# Minibinder substitutions against a LysR family protein

The target is a LysR family substrate-binding domain-containing protein from Enterobacterales.

Target sequence: MEDSLDVGIAVLPVPEYAIQKLSCHRFFSCPLVAVLPNKHPAGTGGALSLSSLATEPWVLFPEQEGPGLYRSIIEACEKEGFIPEVVQRAVQMETIVGLVASGLGVSLVPEFMQKSGWVNVSFCRLSGEQIPYQVALIHNPENTNPHVADFVRNASPPQPYVST

Starting binder sequence: MNLPIGIKIKSSTKPSAFDKSLEEFKKEIRKKLGKKAFEALFILEKIAKFFIKYKKKNPKIPLRLTIKFDGKKFIID

Predicted starting complex, target first:
Amino acid sequence: MEDSLDVGIAVLPVPEYAIQKLSCHRFFSCPLVAVLPNKHPAGTGGALSLSSLATEPWVLFPEQEGPGLYRSIIEACEKEGFIPEVVQRAVQMETIVGLVASGLGVSLVPEFMQKSGWVNVSFCRLSGEQIPYQVALIHNPENTNPHVADFVRNASPPQPYVST
Amino acid sequence: MNLPIGIKIKSSTKPSAFDKSLEEFKKEIRKKLGKKAFEALFILEKIAKFFIKYKKKNPKIPLRLTIKFDGKKFIID
């Protein structure tokens, strides 16, 4: 009789101690994109430079809700020479988009949020280095069930090409 | 990022019928969370579709996908 097995879901990066105790397998990835009010001048071109948003008010999720992703966002902004001025925080990506639509500021959200059907916003790819939003399957490696191992291996695509 | 949906994949010692209530489960989540559900439902749909595809390729493997929300469970196997 086979024992019950768990595969969990996490947004990467996970804490270092979790990496040492759990097997993490990327399931899918997409870039973060800028979300802007429709009238924003930076939204009139193709891809936009992250530095073009340096002086904007920002809406972001609280750091504790996704410390690794939050750090990736802040580090990307610092590489462009600024620290974003966060004027409002919201836990859920849908709320962030709604606040941007209301004119409170700009943000970064996963690319698939374009499919949410929001109006009064523009979604723009970033020029230059991308910031990935990554979802992983996680499982306890002490679980030796070969069915779990095979499932998670088949869910993990080859490492994406760097050039996109 | 906290997802309000618990998703587990477990081995099963007994077969269970595929529950076509994924759409009903999605409707229930939307009813409780409204517009706040889009990210979670997007991720759920990706996982569920992958699991279904995997089971079609591997019909003998005794795995089931369990989706938990608000104390309720929905099972796909």

Every structure here, and every gain, loss or lack of change in affinity, is computed rather than measured.

## 1. M1Q and Y54R

What happens when the binder's N-terminal methionine becomes glutamine and Tyr54, in helix 2, becomes arginine?

Result: Predicted affinity is much lower, and the starting design remains the parent. Its Met1 rests against target Val11, Phe61 and Met93, while its Tyr54 hydrogen-bonds to target Asp150 and contacts Phe151 and Asn154. The mutant cannot be placed reliably, but both replacements are more polar and may suit these largely hydrophobic surfaces poorly.

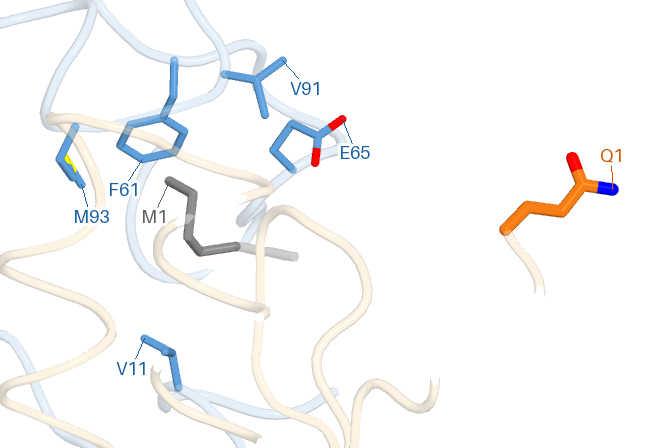
M1Q overlaid on the parent's pose, with the old side chain gray, the new one orange, and target residues including Val11, Phe61 and Met93 blue. Only one of the repeated predictions is pictured each time, with dashes for its possible hydrogen bonds; the text follows the consensus of the predictions, so the two can differ.

## 2. K10L and I47D

How does the binder respond to leucine in strand 1 and aspartate in helix 2?

Result: It is predicted to bind much more weakly, with no dependable pose. In the parent, Lys10 lies against target Leu5 and Asp6, and Ile47 against target Ile9 and Phe27. Burying a carboxylate beside that nonpolar pair is probably costly, although K10L may contribute.

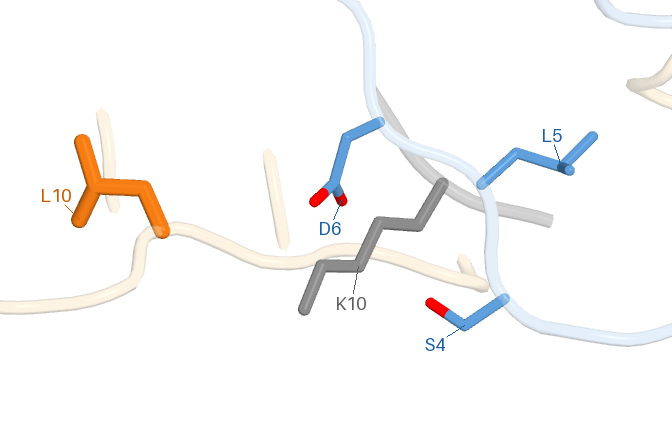
K10L overlaid on the parent's pose, beside target Ser4, Leu5 and Asp6.

## 3. F38K, F50H and F51M

What follows from replacing three phenylalanines in helix 2?

Result: Predicted affinity is much higher, and this mutant becomes the parent. Binder Phe38 contacts target Glu94, Phe112, Met113, Lys115 and Ser116, whereas Lys38 lies against Ser116 and Trp118. Binder His50 keeps the old ring's contacts with target Phe27, Phe151, Asn154 and Ala155, and adds a hydrogen bond to the Phe151 backbone. Binder Met51 preserves packing against target Phe151.

Elsewhere, binder Ile7 gains backbone hydrogen bonds with target Asp6 and Val7, while binder Glu39 loses its backbone bond to target Glu94. The added strand pairing and a ring that can hydrogen-bond plausibly help, but no substitution can be credited alone.

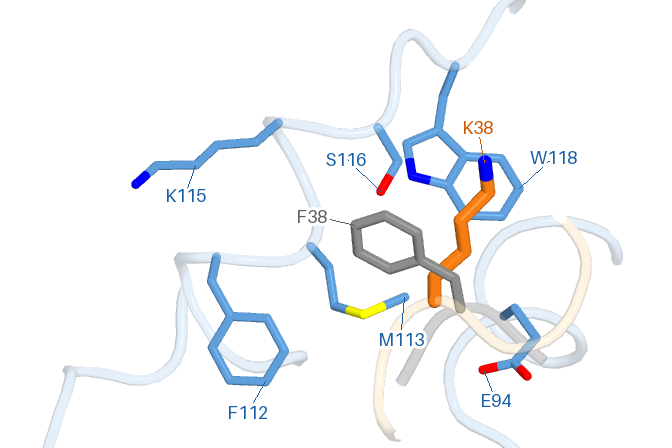
F38K among target residues including Glu94, Ser116 and Trp118.

## 4. F42Y and K68I

What if helix 2 gains a hydroxyl at position 42 and strand 2 trades a lysine for isoleucine?

Result: The pair is expected to reduce affinity sharply and is dropped. The parent's Phe42 sits against target Phe28 and Phe112, and its Lys68 against target Leu5. With no trustworthy pose for the mutant, the contacts cannot explain the loss.

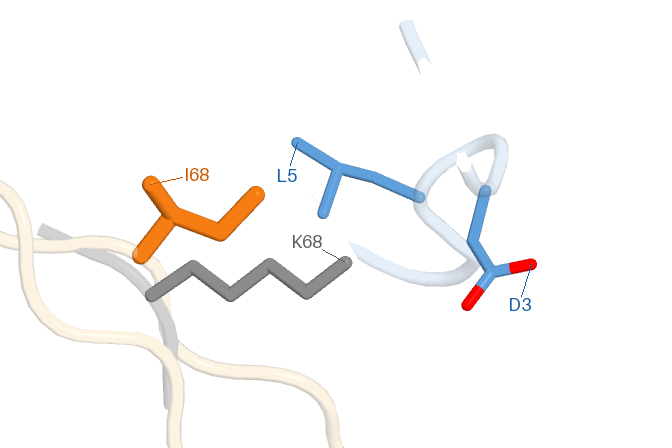
K68I overlaid on the parent's pose, near target Asp3 and Leu5.

## 5. K36N and F42Y

How does F42Y fare alongside asparagine at loop position 36?

Result: Predicted affinity is far lower, so the parent stays. Binder Tyr42 retains the contacts with target Phe28 and Phe112. Binder Lys36 only grazes target Glu94, and Asn36 grazes Gln92 and Glu94. The binder shifts and its Met1 loses target Val11, but the local contacts offer no clear cause.

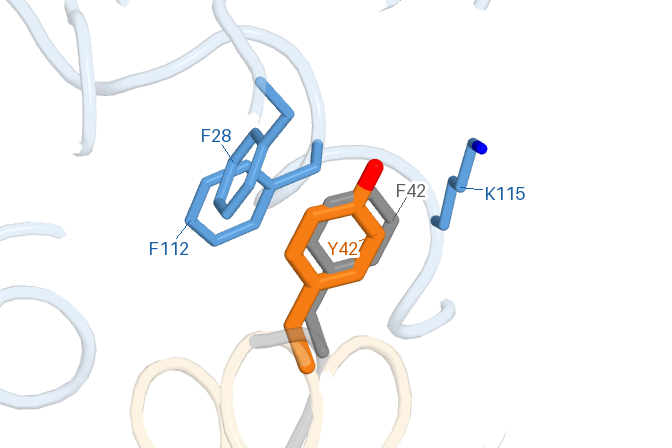
F42Y with target Phe28, Phe112 and Lys115.

## 6. K36P, H50F and P62R

What is the effect of restoring Phe50 while changing two loop residues?

Result: This mutant is predicted to bind more weakly and is set aside. Binder Phe50 touches the same residues as His50 but cannot hydrogen-bond to the backbone of target Phe151. Neither new loop residue makes a lasting target contact. This fits a useful role for the histidine, though adding one proline and removing another could also reshape the loops.

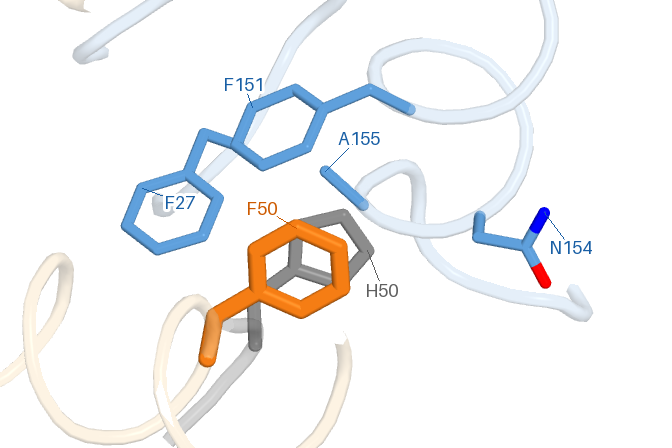
H50F with target Phe27, Phe151, Asn154 and Ala155.

## 7. K36R and L65N

What do arginine at loop position 36 and asparagine in strand 2 do?

Result: They are expected to reduce affinity greatly, and no reliable pose emerges. The parent's Lys36 and Leu65 only brush target Glu94 and Phe151, respectively, so direct contacts explain little. A polar replacement for Leu65 might disturb the binder's own fold.

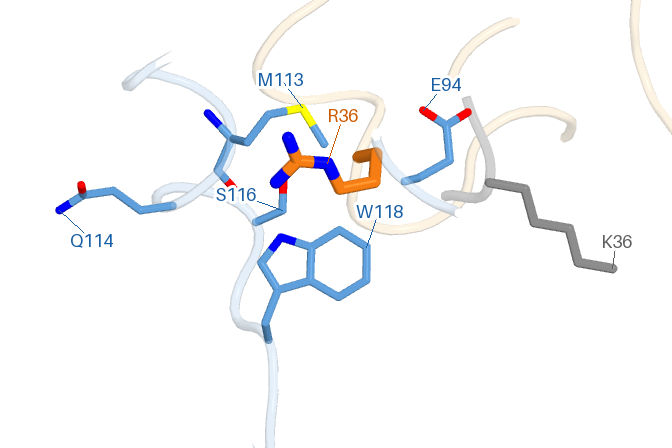
K36R overlaid on the parent's pose, near target Glu94, Met113 and Trp118.

## 8. I5L, I43A and Y54K

What happens with leucine in strand 1, plus alanine and lysine in helix 2?

Result: Predicted affinity is much lower, and the mutant's placement is uncertain. The parent's Ile5 and Ile43 meet target Ile9 and Val135, respectively, and its Tyr54 engages target Asp150 and Phe151. Reshaping one hydrophobic side chain, shortening another and removing a ring could each loosen the fit.

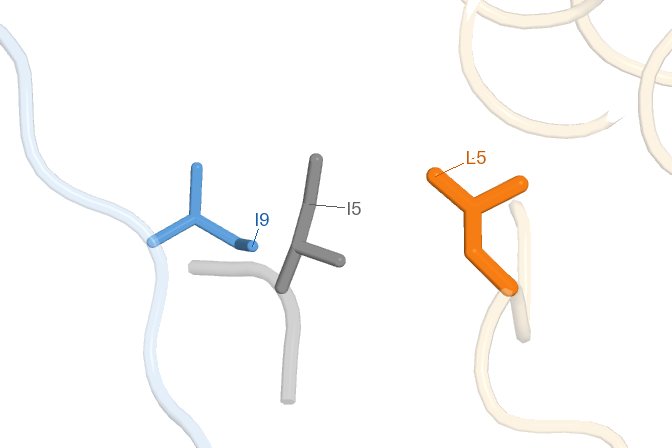
I5L overlaid on the parent's pose, beside target Ile9.

## 9. I9L, K36T and H50M

How does the binder take leucine in strand 1, threonine in a loop and methionine in helix 2?

Result: It is predicted to bind far more weakly. Binder Ile9 makes backbone hydrogen bonds to target Asp6 and Asn145 and contacts Val148 and Phe151; in the mutant's shifted pose, Leu9 holds none of these. Binder Met50 keeps only target Ala155. New contacts from binder Thr36 to target Glu94, Met113 and Ser116 apparently fail to compensate.

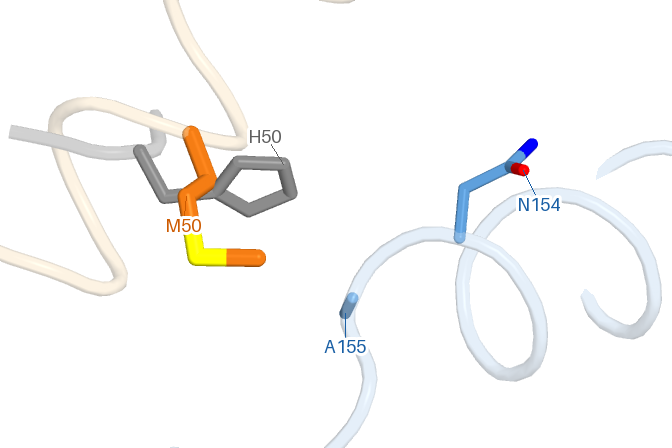
H50M with the parent overlaid on the new pose, near target Asn154 and Ala155.

## 10. I47H and Y54W

What if helix 2 carries histidine at position 47 and tryptophan at 54?

Result: Predicted affinity is far lower, with no convincing pose. Histidine may be too polar for the binder Ile47 site against target Ile9 and Phe27. Tryptophan also changes the ring facing target Asp150 and Phe151, so the effects cannot be separated.

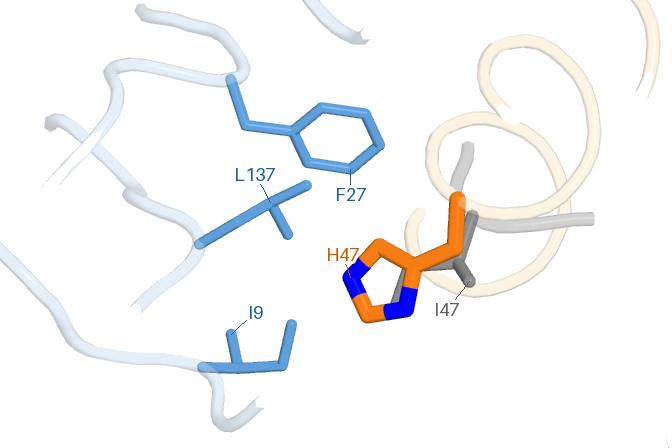
I47H overlaid on the parent's pose, with target Ile9, Phe27 and Leu137.

## 11. I7M and K68F

What comes of methionine in strand 1 and phenylalanine in strand 2?

Result: The mutant is predicted to bind much more weakly. It docks differently: binder Met7 loses isoleucine's backbone pairing with target Asp6 and Val7 and its packing against Val7 and Phe151. Binder residue 68 leaves target Leu5 to pair with the backbone of target Ile9. Beta-branched isoleucine may support the original strand pairing better.

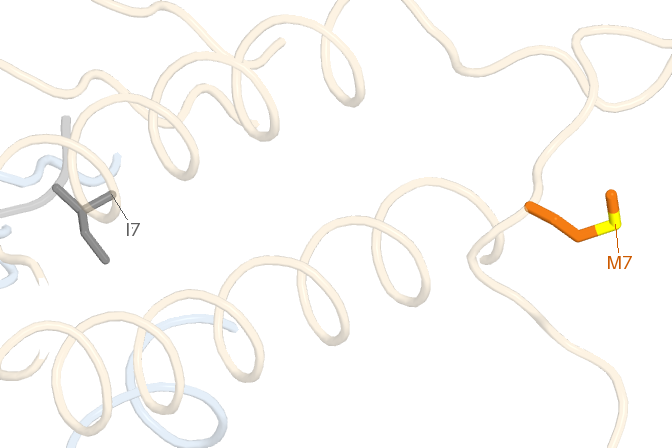
I7M with the parent overlaid on the new pose and no target residue near enough to draw.

## 12. K8V, I61F and L63M

What happens when strand 1 loses a lysine and two hydrophobic residues around the start of strand 2 change?

Result: These substitutions are expected to reduce affinity substantially. Binder Val8 touches target Leu5 but lacks lysine's salt bridge to Asp6 and hydrogen bond to the Ser4 backbone. Binder residue 61 still meets target His147, while residue 63 moves from His147 to Phe151. The lost polar interactions are a plausible, unisolated cause.

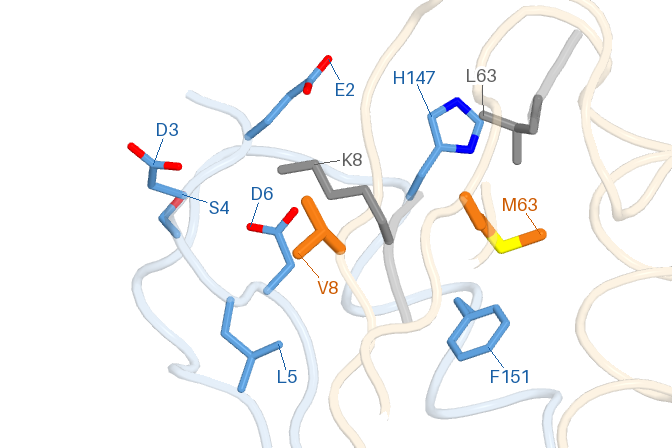
K8V and L63M with target residues including Ser4, Asp6, His147 and Phe151.

## 13. G6D and F42W

How do aspartate in strand 1 and a larger ring in helix 2 fare?

Result: Predicted affinity is much lower. Binder Trp42 keeps target Phe112 but exchanges Phe28 for Lys115. Binder Gly6 skims target Leu5 and Val7, whereas its replacement makes no persistent contact, and binder Ile7 loses its backbone bond to target Asp6. Either an oversized ring or disturbed strand pairing could be responsible.

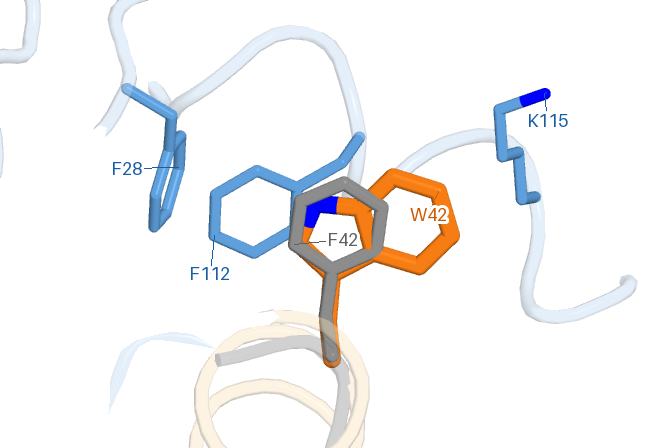
F42W with target Phe28, Phe112 and Lys115.

## 14. F42Y and F69H

What does F42Y do when paired with histidine in strand 2?

Result: The mutant is predicted to bind more tightly and becomes the parent. Binder Tyr42 meets target Phe28 and Phe112 just as phenylalanine does, and binder residue 69 has no lasting target contact in either form. The contacts therefore leave the gain unexplained. F42Y also appears in two mutants with much lower predicted affinity, which suggests that the accompanying substitution matters.

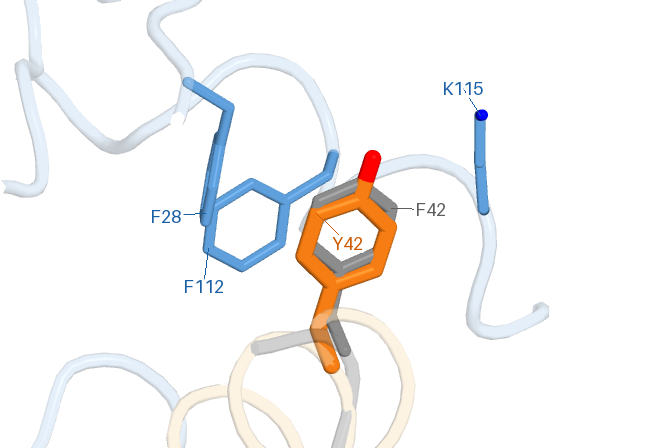
F42Y beside target Phe28, Phe112 and Lys115.

## 15. K36N, I47V and Y54W

What follows from asparagine at loop position 36, with valine and tryptophan in helix 2?

Result: Predicted affinity is far lower than the new parent's. Binder Asn36 remains peripheral, Val47 still meets target Ile9 and Phe27, and binder Trp54 keeps the hydrogen bond to target Asp150 while reaching His147. However, binder Ile7, Leu63 and Lys68 lose packing against target Val7, His147 and Leu5, respectively. The bulkier ring may unsettle the fit.

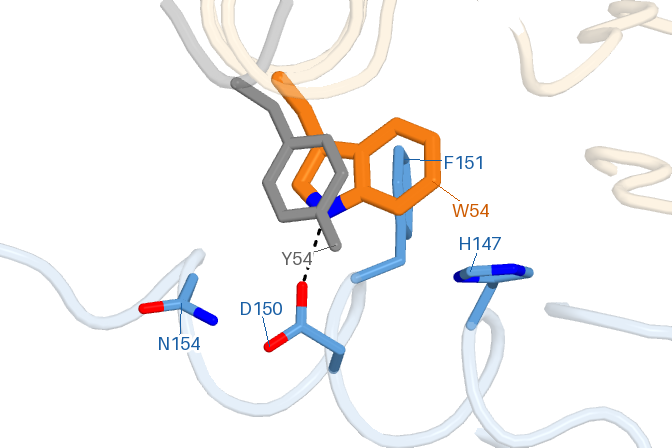
Y54W with target His147, Asp150, Phe151 and Asn154.

## 16. I5V and Y54W

How does Y54W behave alongside valine in strand 1?

Result: This mutant is predicted to bind much more weakly. Binder Val5 retains backbone pairing and packing with target Ile9, and binder Trp54 contacts target His147, Asp150 and Phe151. The contacts reveal no obvious cause. Trp54's recurrence in unfavorable mutants casts suspicion on it, though it is never tested alone.

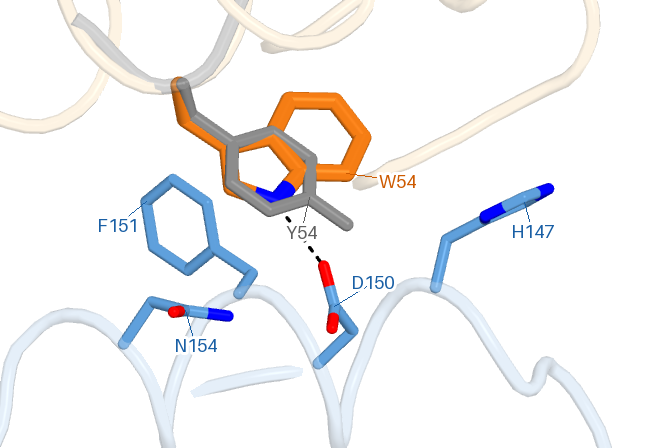
Y54W beside target His147, Asp150, Phe151 and Asn154.

## 17. K38V, Y54V and I61V

What if valine fills two helix 2 positions and one loop position?

Result: The combination is expected to reduce affinity greatly. The pose shifts, with binder residue 38 losing target Met113 and Ser116, and binder residue 54 losing target Asp150 and Phe151. Binder Val61 still touches target His147. Valine may be too short at the helical sites, and it generally favors helices less.

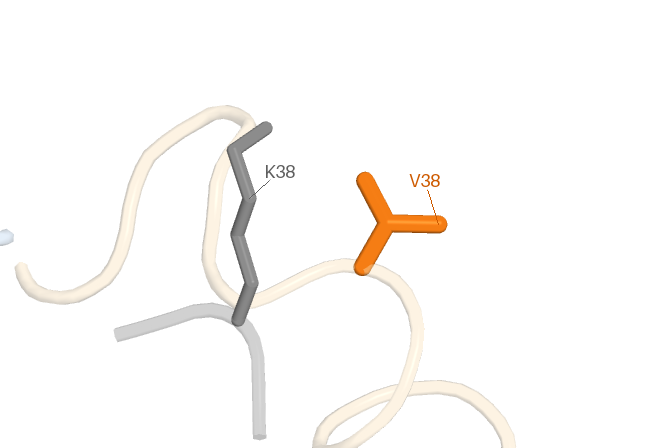
K38V with the parent overlaid on the new pose and no target residue within drawing range.

## 18. M1S and D70E

What do an N-terminal serine and a longer acidic loop residue do?

Result: Predicted affinity is much lower, and the parent stays. Binder Ser1 hydrogen-bonds to the backbone of target Val11 but gives up methionine's packing against Phe61 and Met93 and its backbone bond with Glu65. Binder residue 70 has no stable target contact either way, so the lost hydrophobic anchor seems the likelier cause.

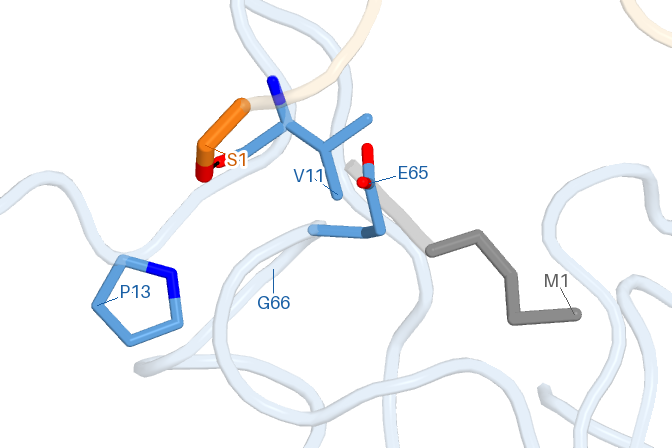
M1S with the parent overlaid on the new pose, near target Val11, Pro13, Glu65 and Gly66.

## What the predictions favor

The best design is mutant 14, which carries F38K, F42Y, F50H, F51M and F69H. Its interface is modelled with confidence, and its predicted affinity is much higher than the starting design's.

Final binder sequence: MNLPIGIKIKSSTKPSAFDKSLEEFKKEIRKKLGKKAKEALYILEKIAKHMIKYKKKNPKIPLRLTIKHDGKKFIID

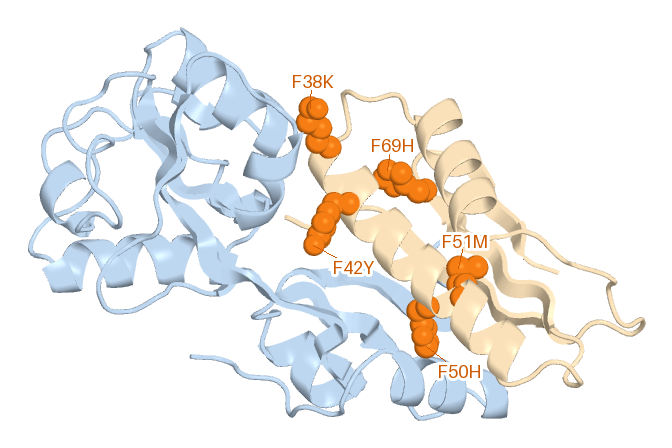
The final complex, with the target pale blue, the binder pale orange and side chains changed from the start as orange spheres.

Because every mutant combines substitutions, preferences at single positions are inferences. The predictions favor a binder strand that pairs with target Asp6, Val7 and Ile9, with isoleucines at binder positions 5, 7 and 9 and Lys8 supplying a salt bridge. A long hydrophobic side chain at binder position 1 covers target Phe61 and Met93.

Along binder helix 2, they favor tyrosine or phenylalanine at 42 against target Phe28 and Phe112, and nonpolar side chains at 43, 47 and 51. Around target Asp150 and Phe151, they prefer rings that both pack and hydrogen-bond, as binder His50 and Tyr54 do. Lysine suits binder position 38, and binder Ile61 and Leu63 cover target His147.

The predictions argue against polar residues at binder positions 1 and 47, tryptophan at 42, replacing Tyr54, and changes that disturb the strand pairing or remove its salt bridge.